Engineer: The target is peroxiredoxin: MAKVAIVCNGAEPSNVFPPLILGASAIACGDEVILFYTPGGAPALVKGKLEEMRGKKGLPDPVELYEGIVKLGGRIYVCELALEAKELRKEDFREGVEIIGATTFMGKIKDVTVTFSF

The starting nanobody, numbered sequentially along its chain, is: QVQLVESGGGVVQPGRSLRLSCAASGFTFRVIQIGWYRQAPGKQRELVARINIESGEINYADSVKGRFTISRDNSKNTMYLQMNSLKPEDTAVYYCAAIAVDRFDIVHAYWGQGTQVTVSS

Co-folded model of the target and the binder:
Amino acid sequence: MAKVAIVCNGAEPSNVFPPLILGASAIACGDEVILFYTPGGAPALVKGKLEEMRGKKGLPDPVELYEGIVKLGGRIYVCELALEAKELRKEDFREGVEIIGATTFMGKIKDVTVTFSF
Amino acid sequence: QVQLVESGGGVVQPGRSLRLSCAASGFTFRVIQIGWYRQAPGKQRELVARINIESGEINYADSVKGRFTISRDNSKNTMYLQMNSLKPEDTAVYYCAAIAVDRFDIVHAYWGQGTQVTVSS
């Protein structure tokens, strides 16, 4: 059992799909999964945004992947700097998002064995 | 389509036992894991027990280890959770879950509607 942290730095499909695909696969295999969305990635987790990315040829359903990660115990974080930087509020994000700062995130991942950045 | 149907929930006194059943059908993807999750009011859904289908490996949450036993009957497509020595803190809605992968190795999670277990003190 590994602990996997994925840093998500952008809100384009090329930034959004890999974290969800790898995160869902990792949690299905029994790993702990943490996704951390920087201000650059945070817009992808605004309500409705993943839905806009459904149906892309050759890509899975990102809403289904997100919901599976959360229900299987994955942790989805957005950096609190994103609130000011992107003029967003906590209530703008989809269910399952938790807001934390970078120092708190670094404290949560001290025992992580695998990390990715997208 | 995929159906997971739980049964066996109810109200029992502390120290007693219940056996939950989950009948599964309709999978077209390869099932890799089955298990039980529970959710108490105001809490997040949590793992109780799971079976890796291919290896047979079983994992339990620490809070139920030694008291609960997950098993399955392959001939009936049914999974069981034997819950012994029940405590009030075991009170929750219990969900049967299955994890499958499609031909592109993308994960799909399926859930039953849940069955209530209440342990009254």
């Amino acid at each position: 059992m590994a602990k996997v942290a994925i840093v998500c730095n952008g809100a384009e499909p090329s930034n959004v799909f890999p974290p969800l695909i790898l995160g869902a696969s990792a949690i299905a295999c029994g790993d702990e999964v943490i996704l951390f969305y920087t201000p650059g990635g945070a817009p992808a987790l605004v309500k409705g945004k993943l839905e806009e990315m459904r149906g892309k040829k050759g890509l899975p359903d990102p809403v289904e992947l997100y919901e599976g990660i959360v229900k299987l115990g994955g942790r989805i974080y957005v950096c609190e700097l994103a609130l000011e930087a992107k003029e967003l509020r906590k209530e703008d994000f989809r269910e399952g998002v938790e807001i934390i700062g970078a120092t708190t995130f670094m404290g949560k991942i001290k025992d992580v064995t695998v990390t990715f950045s997208f | 389509q995929v159906q997971l149907v739980e049964s066996g929930g109810g109200v029992v006194q502390p120290g007693r036992s219940l056996r939950l059943s989950c009948a599964a059908s309709g999978f077209t993807f390869r099932v890799i894991q089955i298990g039980w999750y529970r959710q108490a009011p105001g809490k997040q859904r949590e793992l109780v027990a799971r079976i890796n289908i291919e290896s047979g490996e079983i994992n339990y949450a620490d809070s139920v280890k030694g008291r609960f036993t997950i098993s399955r009957d392959n001939s009936k497509n049914t999974m069981y959770l034997q819950m012994n020595s029940l405590k009030p803190e075991d009170t929750a809605v219990y969900y049967c879950a299955a994890i499958a992968v499609d031909r592109f190795d993308i994960v799909h999670a399926y859930w039953g509607q849940g069955t209530q277990v209440t342990v009254s003190s």

Analyst: All structures and effects on binding here come from computation, not experiment.

Engineer: What does I99→V do in the binder's CDR3?

Analyst: The starting template has no reliable placement on the target, so I99's contacts are unknown. Predicted binding is probably weaker, and isoleucine stays. The mutant cannot be placed either, leaving no structural explanation.

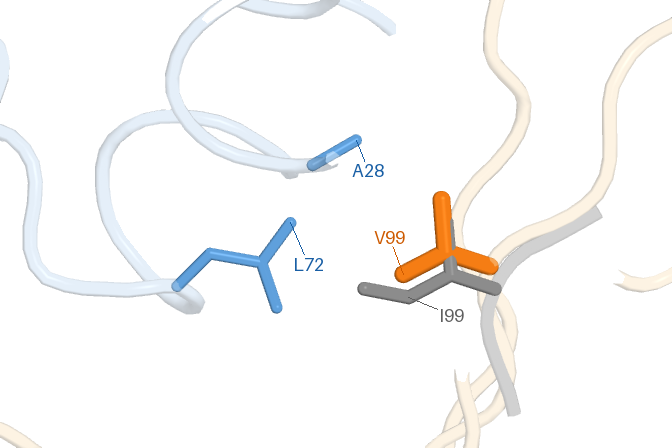
Binder change I99→V with target A28 and L72, showing the old side chain in gray, the new one in orange and target residues in blue. Only one of the repeated predictions is pictured each time, with dashes for its possible hydrogen bonds; the text goes by what most predictions agree on, which may be fewer bonds.

Engineer: And R50→S, in CDR2?

Analyst: R50's partners are also unknown. The mutant is expected to be a weaker binder, and its placement remains uncertain.

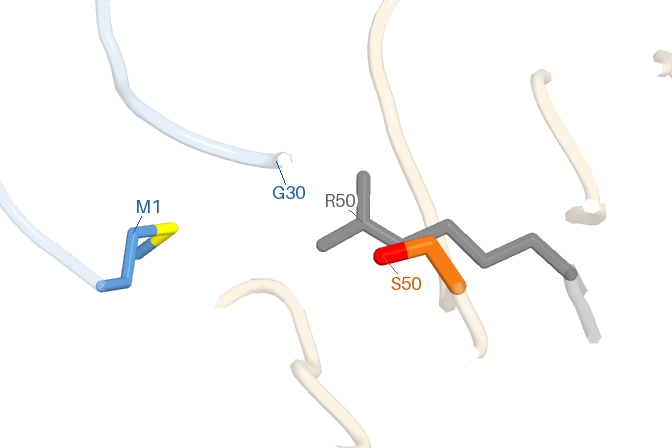
R50→S with target M1 and G30.

Engineer: What about an aromatic ring there, R50→Y?

Analyst: That is expected to reduce affinity too, with no dependable contacts to say why.

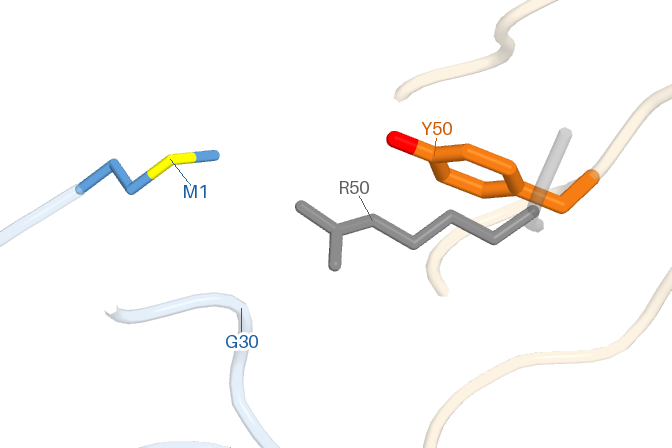
R50→Y with target M1 and G30.

Engineer: And a minimal side chain, R50→A?

Analyst: It is less likely to bind, by the model. The pose is still unresolved, but small, polar and aromatic replacements all fall short, suggesting that arginine's reach or charge matters.

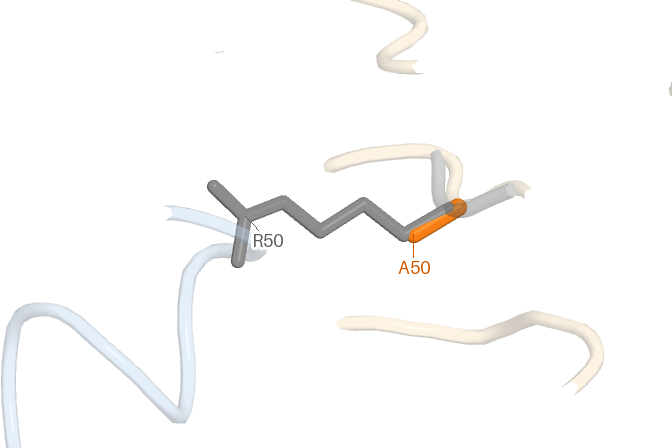
R50→A, with the old binder laid onto the new pose and no target residue near enough to draw.

Engineer: How does H108→Q fare in CDR3?

Analyst: H108 has no assignable partner in this template. Predicted binding is weaker with glutamine, and the uncertain structure offers no reason.

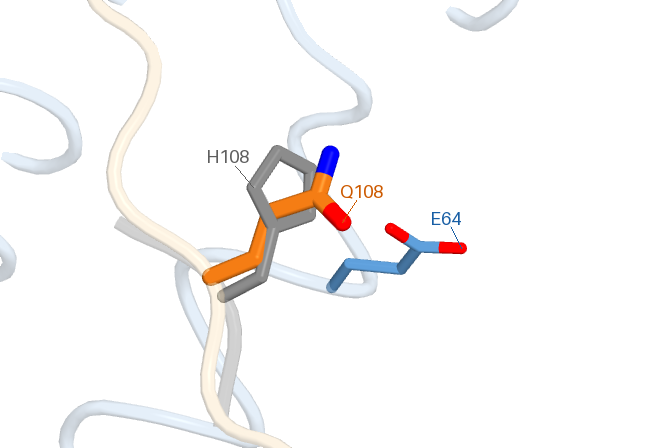
H108→Q with target E64.

Engineer: What about N52→L in CDR2?

Analyst: N52's contacts are likewise undefined. This mutant is expected to be a stronger binder and becomes the template. It adopts a credible pose, with L52 against target C29 and G30. Leucine probably suits that small, largely nonpolar patch better than an amide that must shed water.

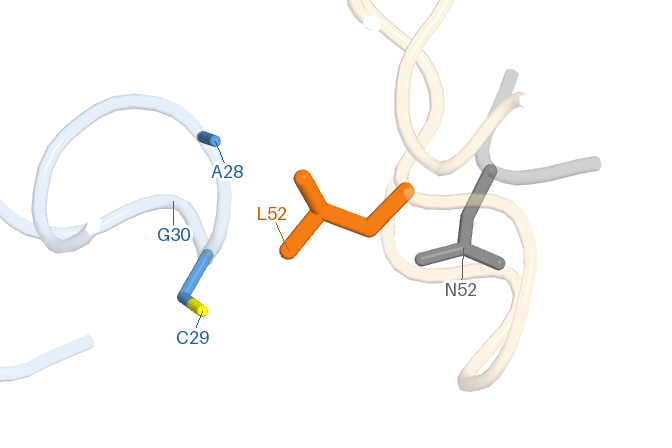
N52→L with target A28, C29 and G30.

Engineer: On that template, what does I99→G do?

Analyst: I99 rests against target A28 and L72. Glycine is expected to reduce affinity sharply. The pose becomes uncertain, plausibly because removing the side chain both empties a hydrophobic contact and loosens CDR3.

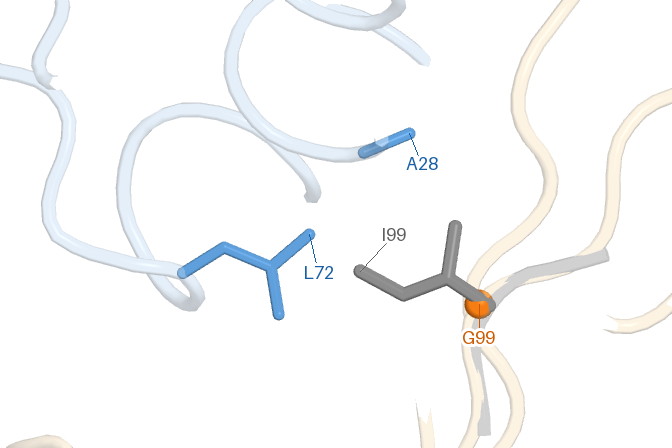
I99→G laid onto the template's pose, with target A28 and L72.

Engineer: And D105→Q, further along CDR3?

Analyst: D105 only grazes target S25. The mutant is less likely to bind, by the model, and has no clear placement. So faint a contact doesn't explain the loss; aspartate may help shape the loop.

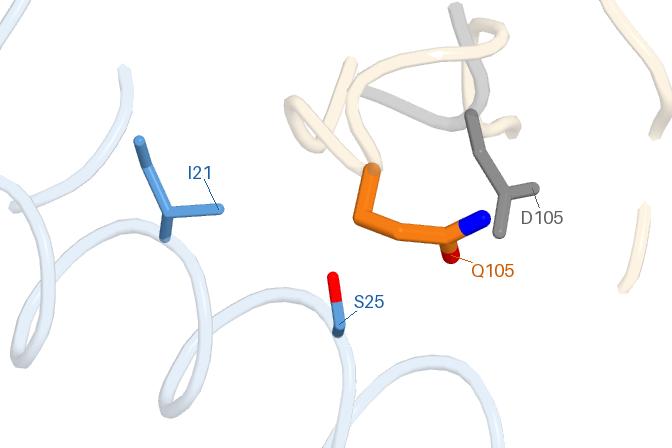
D105→Q laid onto the template's pose, with target I21 and S25.

Engineer: What happens with a charge reversal, R50→E?

Analyst: In this template R50 lies against target G30 and hydrogen-bonds to its backbone. Predicted binding is far weaker, and no reliable pose remains. Glutamate cannot donate a hydrogen bond to a backbone carbonyl, which may be part of the cost.

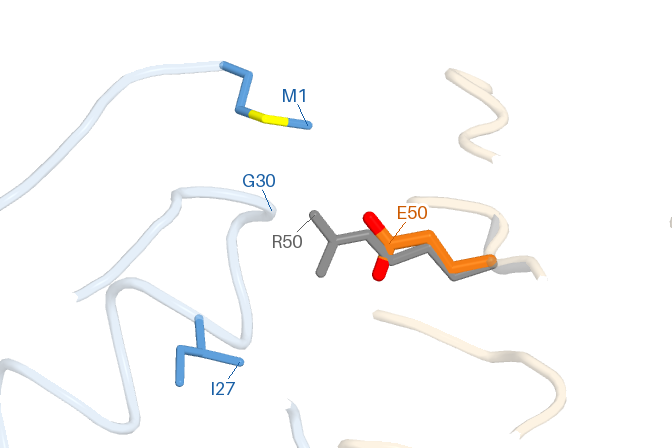
R50→E laid onto the template's pose, with target M1, I27 and G30.

Engineer: How about Q33→Y in CDR1?

Analyst: Q33 hydrogen-bonds to the backbone of target I27 and A28. The mutant is expected to be a much weaker binder. It cannot be placed with confidence, perhaps because a rigid ring cannot reproduce the amide's bonding geometry.

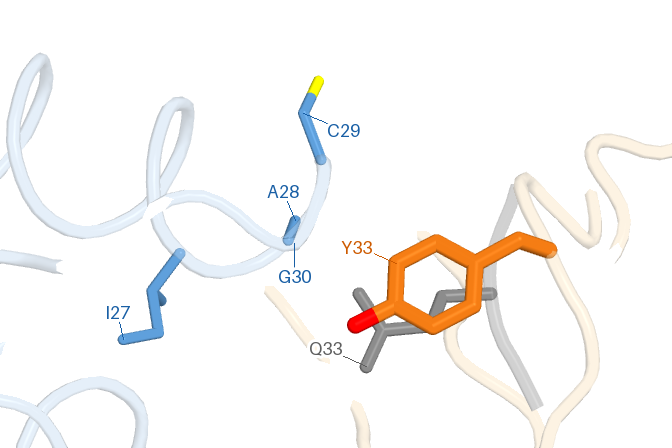
Q33→Y with target I27, A28, C29 and G30.

Engineer: And its neighbor, I32→V?

Analyst: I32 sits against target A28. The change is expected to enhance affinity greatly, and joins L52 in the template. V32 only brushes A28, and binder V107 loses its contact with that residue, so added contact isn't the explanation. Trimming one carbon might relieve crowding or let CDR1 settle better.

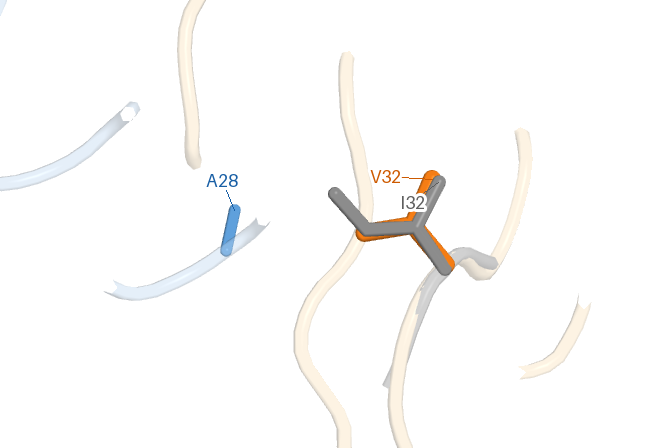
I32→V with target A28.

Engineer: What does V107→L do in CDR3?

Analyst: V107 now touches target A24. With leucine, predicted binding is weaker. Yet L107 reaches target A24, I27, A28, G68 and L72, and binder V32 closes onto A28. Touching more need not mean fitting better: the extra bulk may strain the packing against these helices.

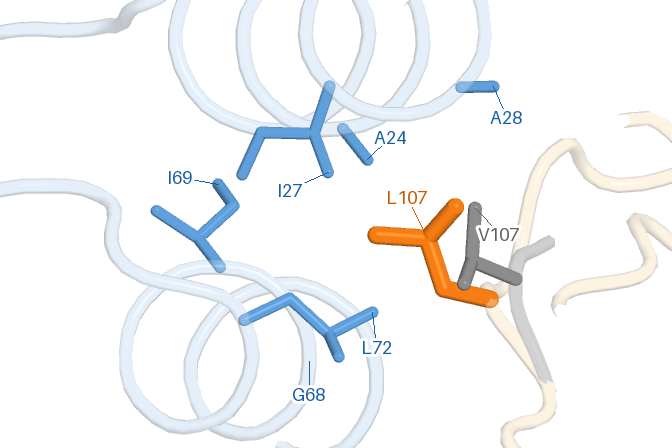
V107→L, with the old binder laid onto the new pose, among target A24, I27, A28, G68, I69 and L72.

Engineer: What about Q33→W?

Analyst: Q33 still bonds to the backbone of target I27 and A28. Tryptophan makes the nanobody far less likely to bind, by the model. The pose is no longer dependable, and the indole is probably too bulky for glutamine's place.

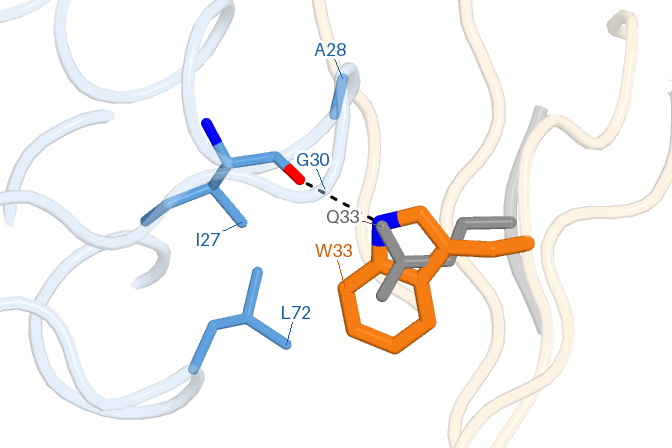
Q33→W with target I27, A28, G30 and L72.

Engineer: And L52→Y?

Analyst: L52 contacts target G30 in this template. Tyrosine is expected to reduce affinity substantially, and the placement becomes unclear. Taken with asparagine's result, this suggests a preference for a moderately sized aliphatic side chain.

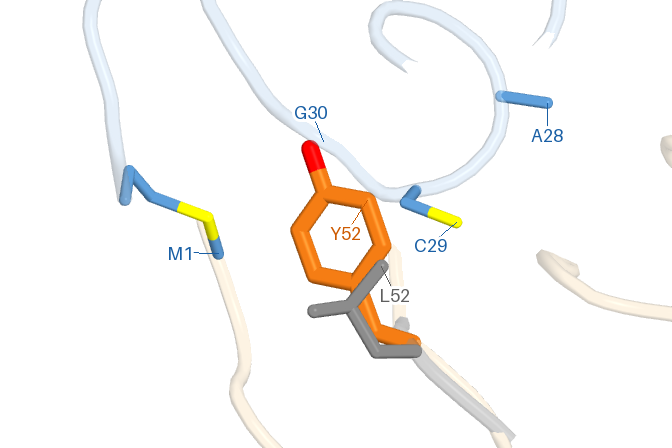
L52→Y with target M1, A28, C29 and G30.

Engineer: How does Q33→F compare with the template?

Analyst: It replaces the same glutamine that bonds to target I27 and A28. Predicted binding is much weaker, without a trustworthy pose. All three aromatics fare badly, so the site seems to need a slim, flexible hydrogen-bonding group.

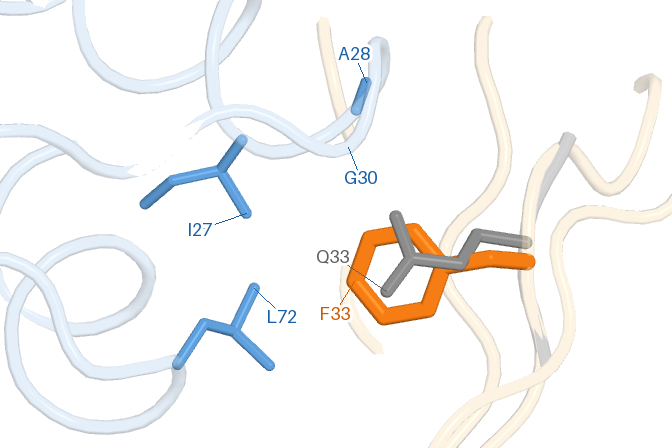
Q33→F with target I27, A28, G30 and L72.

Engineer: What about V107→I, which keeps valine's branching?

Analyst: The template's V107 leans on target A24. This mutant is expected to be a weaker binder. I107 meets target A24, A28, G68 and L72, and the pose shifts. Binder V32 gains contact with target A28 and C29, and binder Q33 with A28. In the framework, however, Y37 loses target L72, and W111 loses target K71 and L72. As with leucine, an extra carbon seems to disturb the fit, here at the expense of framework contacts.

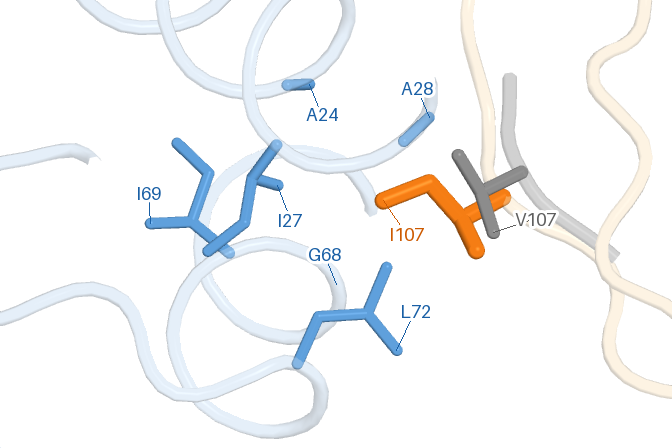
V107→I, with the old binder laid onto the new pose, among target A24, I27, A28, G68, I69 and L72.

Engineer: And I99→P?

Analyst: I99 lies against target A28 and L72. Proline is expected to enhance affinity, and enters the template alongside V32 and L52. P99 keeps both contacts, while binder V32 settles against target A28 and binder V107 gains target S25 and A28. The ring may hold CDR3 in a favorable shape while still supplying nonpolar surface. Valine lacks that constraint, and glycine offers neither feature.

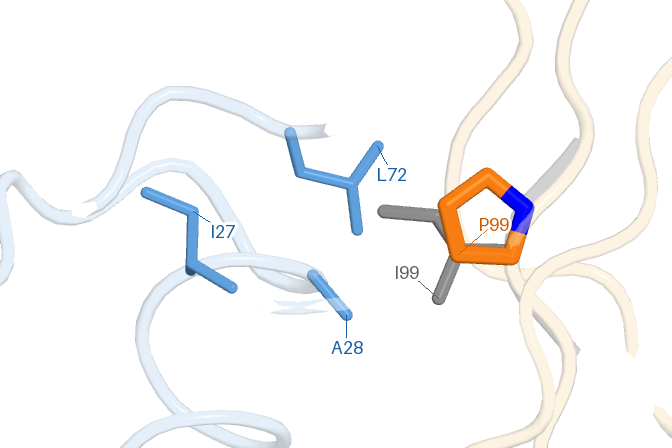
I99→P with target I27, A28 and L72.

Engineer: What does R50→Y do on this template?

Analyst: R50 touches target G30 and hydrogen-bonds to its backbone. The mutant is again less likely to bind, by the model. Y50 keeps both interactions, so the contacts don't explain the difference. Arginine's positive charge or flexible reach may contribute, which would also fit the serine, alanine and glutamate results.

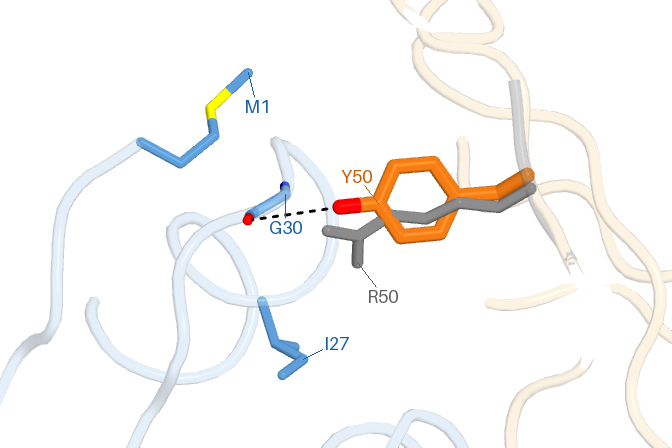
R50→Y with target M1, I27 and G30.

Engineer: And D105→E?

Analyst: D105 makes only glancing contact with target S25. Predicted binding is far weaker with glutamate, and the pose becomes unreliable. The charge is unchanged, and glutamine is also longer than aspartate, so the short side chain may be what supports the loop, though the contacts don't establish this.

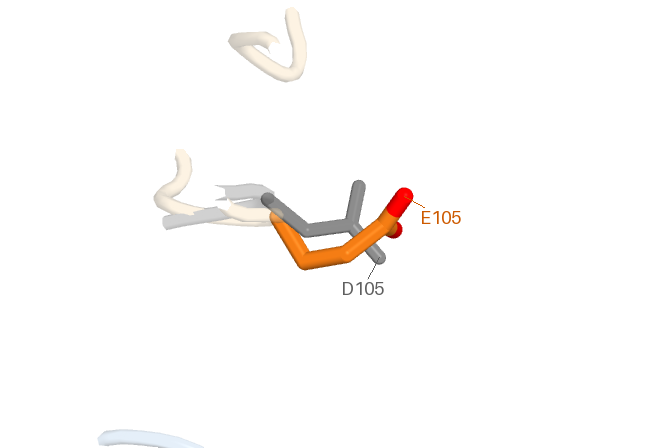
D105→E, with no target residue near enough to draw.

Engineer: Which design comes out best overall?

Analyst: The one carrying I32→V + N52→L + I99→P: QVQLVESGGGVVQPGRSLRLSCAASGFTFRVVQIGWYRQAPGKQRELVARILIESGEINYADSVKGRFTISRDNSKNTMYLQMNSLKPEDTAVYYCAAPAVDRFDIVHAYWGQGTQVTVSS

It is expected to be a much stronger binder than the starting nanobody, and its interface is modelled with confidence.

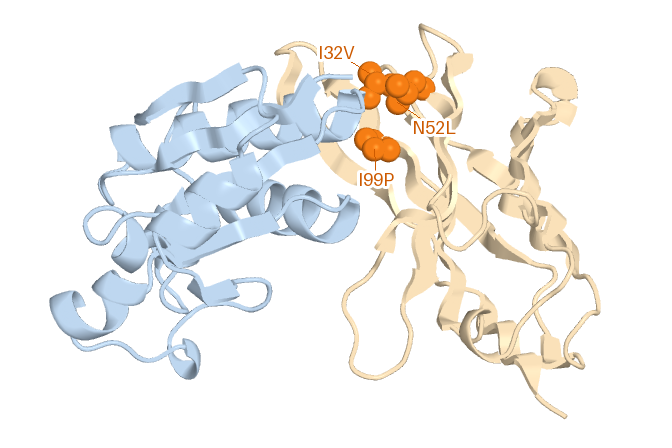
The whole final complex, with the target in pale blue, the binder in pale orange and side chains that differ from the start as orange spheres.

Engineer: So what does this target want from a binder?

Analyst: The predictions favor compact nonpolar side chains against its helices. Binder V32, P99 and V107 converge on target A28, with P99 also reaching L72 and V107 reaching A24 and S25. Beside them, the binder's medium-sized, aliphatic L52 covers target C29 and G30.

They also favor flexible hydrogen-bond donors facing the target's backbone: glutamine at binder position 33 for target A28, and arginine at 50 for G30. In CDR3, H108 hydrogen-bonds to target E64, and the short aspartate at 105 is preferred despite little direct contact.

Binder I106 touches target P60, while framework Y37 meets target L72 and W111 meets K71 and L72, though no mutant changes those positions. Binder R45 lies near target K71, a like-charge pairing whose cost is untested.

By the model, the things to avoid in the binder are aromatics at 33 or 52, extra bulk at 32 or 107, glycine at 99, a longer side chain at 105, and giving up R50 or H108. A close fit that preserves the backbone bonds and framework contacts is favored over simply touching more of the target.